Interviewer: The target is the bacterial RNA-binding protein KhpA: MEAIARTILEALVTAPDALRIECQEEDENRFKVSIQVDPVDVGKVIGKQGRTINAIRVVMKAAASKRQQQVNVELLT

The starting antibody Fv, with each chain numbered sequentially, is: VH: EVQLVQSGPELKKPGASVKVSCKASGYTFTDYVMNWVRQAPGQGLEWMGWILPSSGYTTYADDFKGRFVFSLDTSVSTAYLQISSLKAEDTAVYYCERYSPNPNWGQGTLVTVSS VL: DIQVTQSPSSLSASVGDRVTITCITSTDDDIEINWYQQKPGKVPKLLISGADTLKPGVPSRFSGSGSGTDFTLTISSLQPEDVATYYCLQDDGEFLTFGQGTKVEIK

Designer: All structures and binding effects here are inferred by computation, not observed.

Interviewer: Does the variant with glycine in place of heavy Ser54 bind less well than the starting design?

Designer: No, it is predicted to do about as well. The start has no reliably modelled pose, and the glycine in CDR-H2 finds no consistent contact. The start remains the parent sequence, on which the next variant is built.

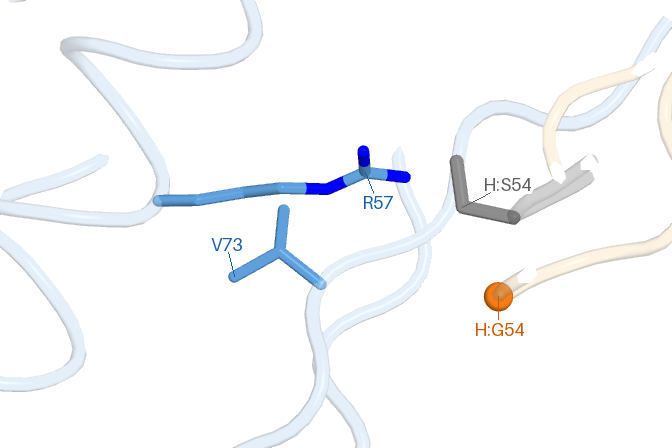
Glycine in place of heavy Ser54, with the old side chain gray, the new residue orange, and target Arg57 and Val73 blue. Only one of the repeated predictions is pictured each time, with dashes for its possible hydrogen bonds; some don't hold up in repeat predictions, and the text doesn't count them.

Interviewer: How does serine in place of light Gly93 compare with the parent sequence?

Designer: It probably outperforms it. A defined pose emerges, with this CDR-L3 serine resting against target Gly43 and Gly47 and hydrogen-bonding to Lys48. A small polar side chain plausibly suits a surface where glycines leave the backbone exposed. The serine is kept.

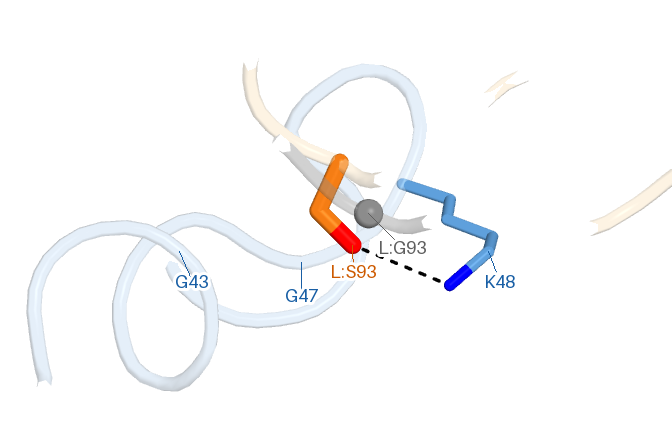
Serine in place of light Gly93, with target Gly43, Gly47 and Lys48.

Interviewer: Is binding lower or higher with glycine in place of heavy Ser54 and aspartate in place of heavy Ser100?

Designer: Neither; predicted binding is essentially the same. In CDR-H3, Ser100 only grazes target Gln49 and Arg51, whereas aspartate forms a salt bridge with Arg51. But glycine gives up Ser54's packing against target Arg57, and heavy Val33 and Asn35 lose contacts with Gln49. Gains and losses may cancel, and neither replacement is kept.

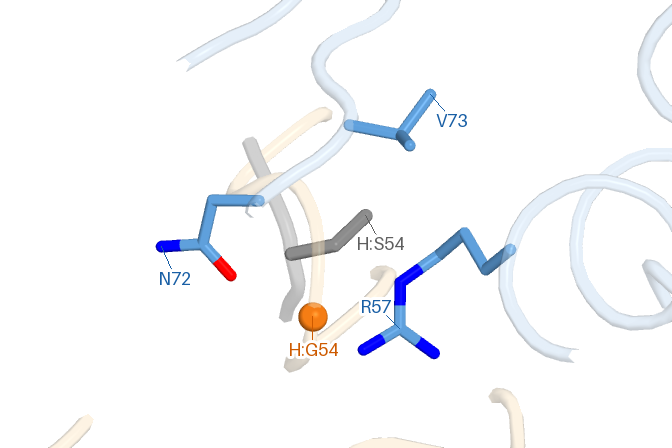
Glycine in place of heavy Ser54, with target Arg57, Asn72 and Val73.

Interviewer: Does the variant with phenylalanine in place of heavy Tyr32 and histidine in place of heavy Ser100 bind less well?

Designer: No, it is predicted to bind better. In CDR-H1, phenylalanine settles against target Asn54, which tyrosine only brushes, while histidine lies more fully against target Gln49 and Arg51. Heavy Ser54 trades packing for a hydrogen bond to target Arg57, and light Ser93 eases off target Gly43. Both replacements carry forward, though their contributions cannot be separated.

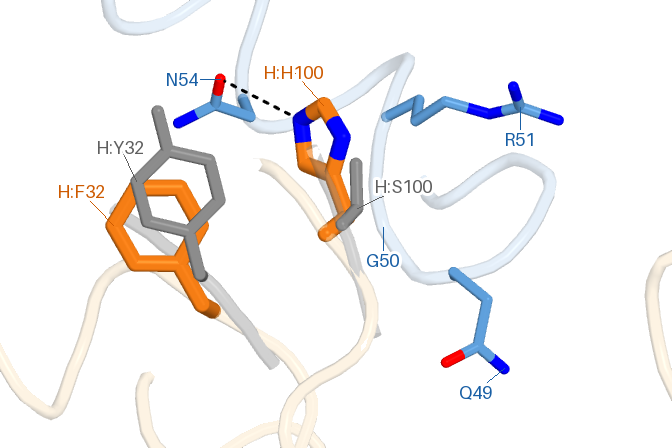
Histidine in place of heavy Ser100 and phenylalanine in place of heavy Tyr32, with target Gln49, Gly50, Arg51 and Asn54.

Interviewer: Evaluate valine in place of light Ile31 together with glycine in place of light Ser93.

Designer: That variant probably falls far below the parent sequence. Either residue at position 31, in CDR-L1, only skims target Lys48, while glycine removes serine's hydrogen bond to it. Given serine's earlier benefit alone, its removal is the likelier cause.

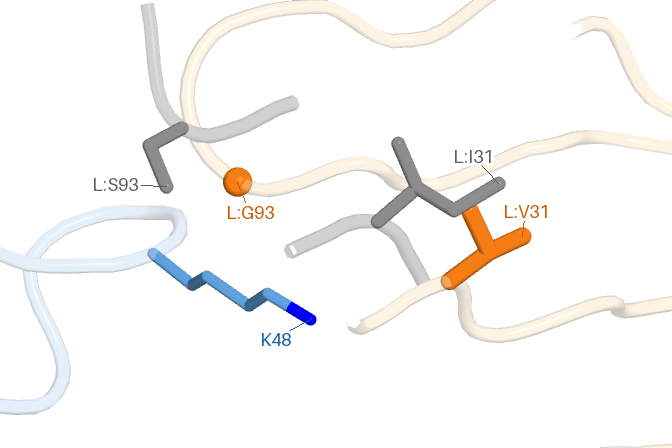
Glycine in place of light Ser93 and valine in place of light Ile31, with target Lys48.

Interviewer: Is binding lower or higher with alanine in place of heavy Ser54?

Designer: Much lower, by prediction. Alanine lacks the hydroxyl, and the hydrogen bond to target Arg57 gives way to faint contacts with Arg57, Val73 and Glu74. That bond seems important in this parent sequence. The earlier ones lack it, which may explain why they tolerate glycine.

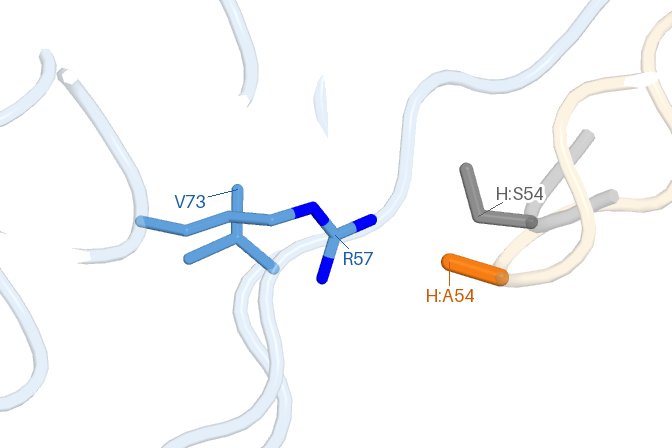
Alanine in place of heavy Ser54, with target Arg57 and Val73.

Interviewer: With tyrosine in place of heavy Val33 and histidine in place of light Leu96, does the antibody bind less well?

Designer: Yes, far less well in the prediction, which no longer settles on a pose. In the parent sequence, Val33 sits against target Gln49 and Leu96 lightly touches it. Two bulkier rings might crowd that spot, but neither can be singled out.

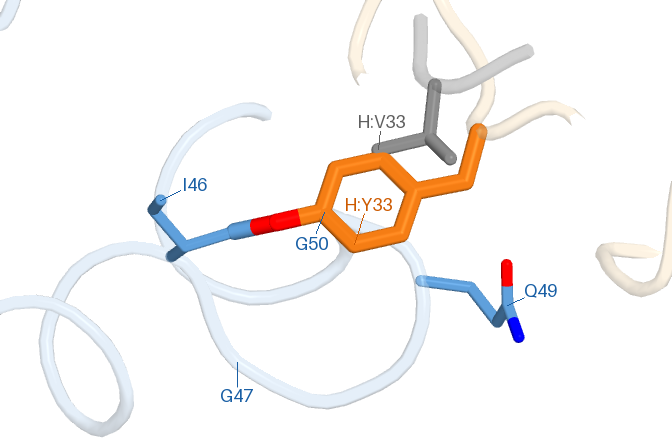
Tyrosine in place of heavy Val33, with target Ile46, Gly47, Gln49 and Gly50.

Interviewer: How do asparagine in place of heavy Asp31 and tryptophan in place of heavy Tyr99 affect the binder?

Designer: It probably underperforms the parent sequence by a wide margin. Neutral asparagine loses aspartate's salt bridge to target Lys61, and instead lies against Arg57, bonding to it through the backbone. Tryptophan contacts target Gln49 as tyrosine does. The lost charge, the added bulk or both could be responsible.

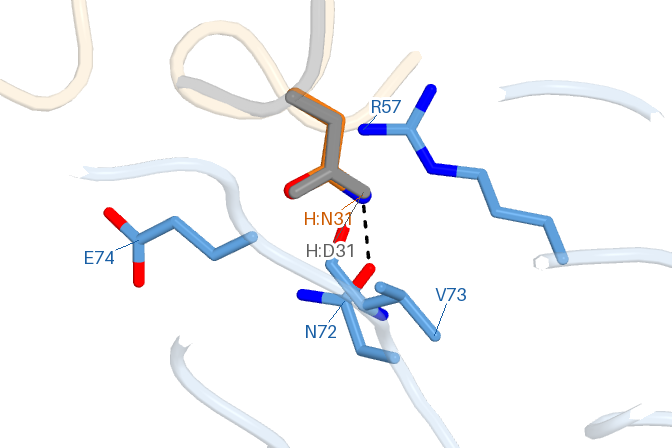
Asparagine in place of heavy Asp31, with the old binder laid onto the new pose, and target Arg57, Asn72, Val73 and Glu74.

Interviewer: Is binding lower or higher with leucine in place of heavy Tyr99?

Designer: Neither; it is expected to be about the same. Leucine preserves the packing against target Gln49, suggesting that this contact needs no aromatic ring in this pose. The parent sequence keeps its tyrosine.

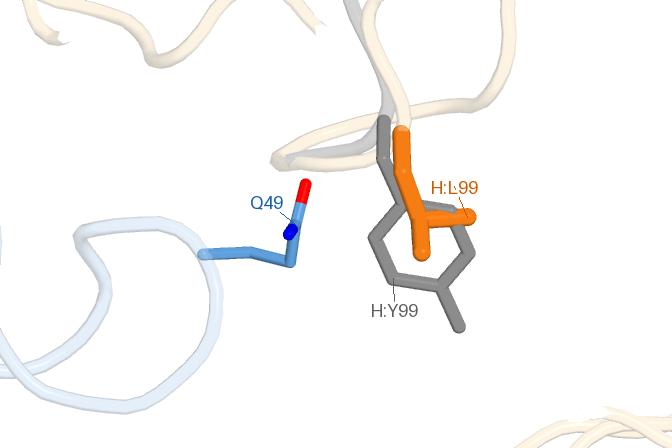
Leucine in place of heavy Tyr99, with target Gln49.

Interviewer: Does the variant with alanine in place of heavy Pro101 bind less well?

Designer: No, its modelled binding is better. Proline makes no lasting contact, whereas alanine forms a backbone-to-backbone hydrogen bond with target Gln49. Removing proline frees an amide hydrogen and relaxes CDR-H3, either of which could permit that bond.

The pose also shifts. Heavy Val33 moves from target Gln49 to Ile46, heavy Leu52 meets target Leu75, and heavy Asp31 rests against target Arg57. The hydrogen bonds from heavy Asn35 to Gln49 and heavy Ser54 to Arg57 disappear, perhaps offset by the new hydrophobic contacts. This becomes the parent sequence.

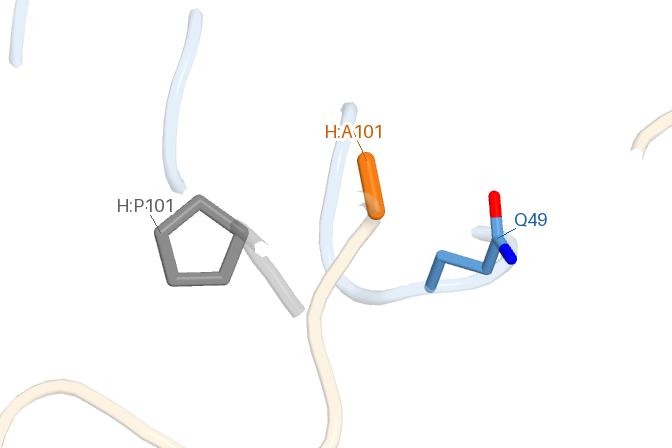
Alanine in place of heavy Pro101, with the old binder laid onto the new pose, and target Gln49.

Interviewer: Evaluate tyrosine in place of heavy Val33 on its own.

Designer: It probably underperforms the parent sequence. Tyrosine contacts target Ile46 as valine does, but heavy Tyr99 loses its hold there. Light Ser93 gains a hydrogen bond to target Lys48 while losing one to the Gly43 backbone, along with its packing against Gly47. The larger ring seems to disturb the surrounding fit, and valine stays.

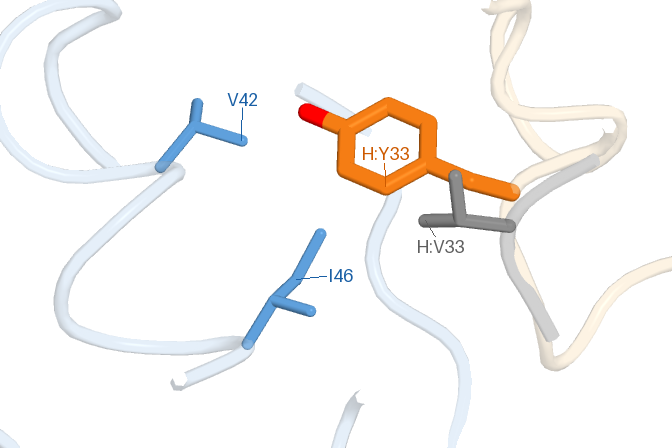
Tyrosine in place of heavy Val33, with target Val42 and Ile46.

Interviewer: Is binding lower or higher with leucine in place of heavy Phe32 and tyrosine in place of heavy Ser54?

Designer: Computed binding is far lower. Leucine loses phenylalanine's now faint contact with target Asn54. Tyrosine hydrogen-bonds to target Lys32 and leans on Glu74 and Leu76, but sacrifices the bond Ser54 makes to the Leu75 backbone in this pose. Light Ser93 again swaps its bond to target Gly43 for one to Lys48. Those backbone bonds may matter more than the new contacts, though neither replacement is isolated.

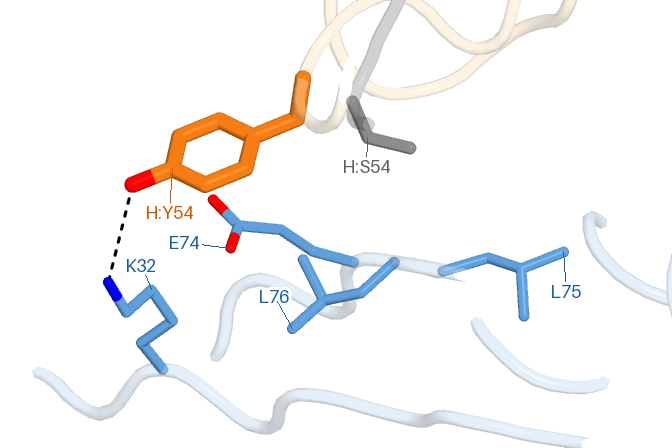
Tyrosine in place of heavy Ser54, with target Lys32, Glu74, Leu75 and Leu76.

Interviewer: Does the variant with histidine in place of heavy Phe32 and aspartate in place of light Glu94 bind less well?

Designer: No, it is expected to bind better. Histidine, like phenylalanine, only brushes target Asn54. Aspartate in CDR-L3 just reaches target Gly43, whereas glutamate has no stable contact. These contacts do not explain the gain. Both replacements are kept.

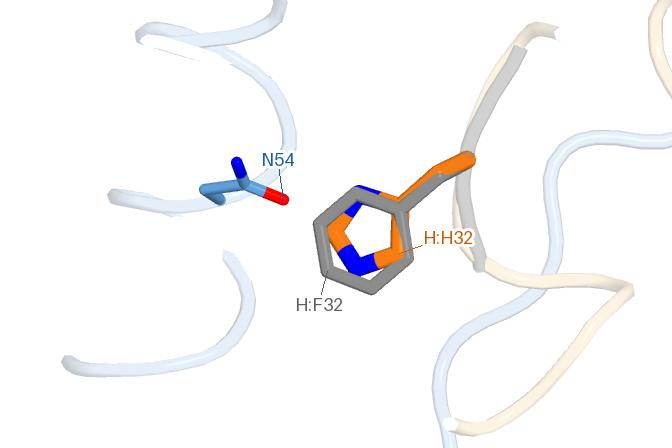
Histidine in place of heavy Phe32, with target Asn54.

Interviewer: How does arginine in place of heavy Tyr57 compare with the parent sequence?

Designer: It probably matches it. The CDR-H2 tyrosine lies against target Val42 and Thr77. Arginine lies against Pro39 and Thr77 and hydrogen-bonds to the latter's backbone. Heavy Ser55 and light Ser93 also gain contacts, but the exchange appears even, so tyrosine stays.

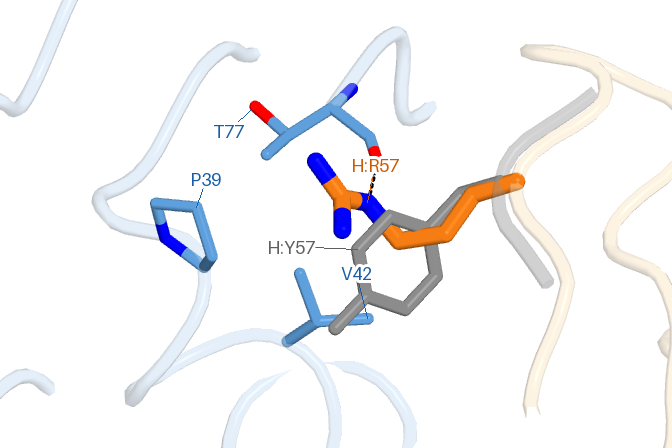
Arginine in place of heavy Tyr57, with target Pro39, Val42 and Thr77.

Interviewer: Is binding lower or higher with asparagine in place of heavy Ser55?

Designer: Lower, according to the prediction. Asparagine retains serine's packing against target Leu76 and adds a hydrogen bond to Thr77, while heavy Ser54 gains contact with target Glu74. The contacts leave the decline unexplained, and serine is retained.

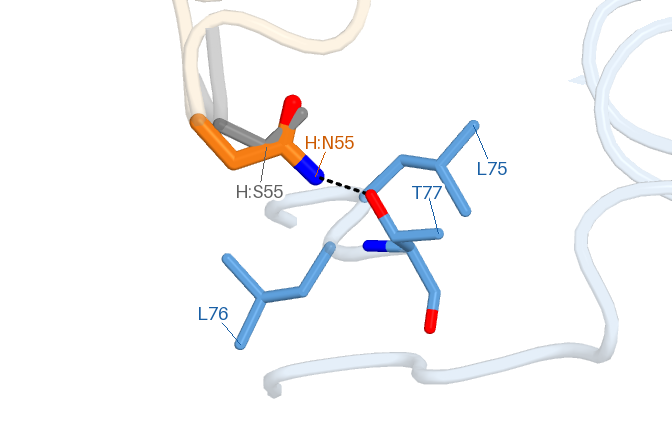
Asparagine in place of heavy Ser55, with target Leu75, Leu76 and Thr77.

Interviewer: Which design comes out best overall?

Designer: The one carrying heavy His32, His100 and Ala101 with light Ser93 and Asp94, predicted to bind far better than the start: VH: EVQLVQSGPELKKPGASVKVSCKASGYTFTDHVMNWVRQAPGQGLEWMGWILPSSGYTTYADDFKGRFVFSLDTSVSTAYLQISSLKAEDTAVYYCERYHANPNWGQGTLVTVSS VL: DIQVTQSPSSLSASVGDRVTITCITSTDDDIEINWYQQKPGKVPKLLISGADTLKPGVPSRFSGSGSGTDFTLTISSLQPEDVATYYCLQDDSDFLTFGQGTKVEIK

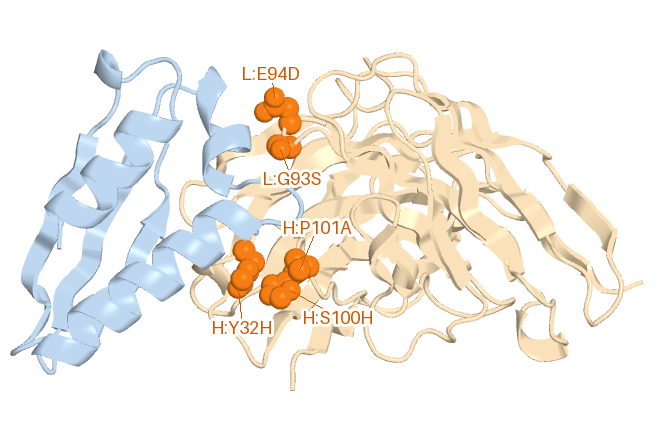
The whole final complex, with the target pale blue, the binder pale orange, and side chains that differ from the start as orange spheres.

Interviewer: What does this target want from a binder?

Designer: The predictions favor hydrophobic packing combined with backbone hydrogen bonds and acidic partners for the target's basic residues. In the confidently modelled final interface, heavy Val33, Trp50 and Tyr99 gather around target Ile46, heavy Leu52 meets target Leu75, and heavy Tyr57 covers target Val42 and Thr77. Heavy Asp31, light Asp30 and light Glu32 form salt bridges with target Arg57, Lys48 and Arg51, respectively.

Small residues are favored where the binder approaches the target's backbone: serine at light 93 beside Gly43 and Gly47, serine at heavy 54 bonding to Leu75, and alanine at heavy 101 bonding to Gln49. The two histidines and light Asp94 have support only from paired replacements. Leucine at heavy 99, in the earlier pose, and arginine at heavy 57 appear tolerable.

The predictions argue against tyrosine at heavy 33, alanine at heavy 54, asparagine at heavy 55, proline at heavy 101 and glycine at light 93. More tentatively, they discourage bulk at heavy 54 and removing the charge at heavy 31. An added hydrogen bond alone does not ensure better predicted binding.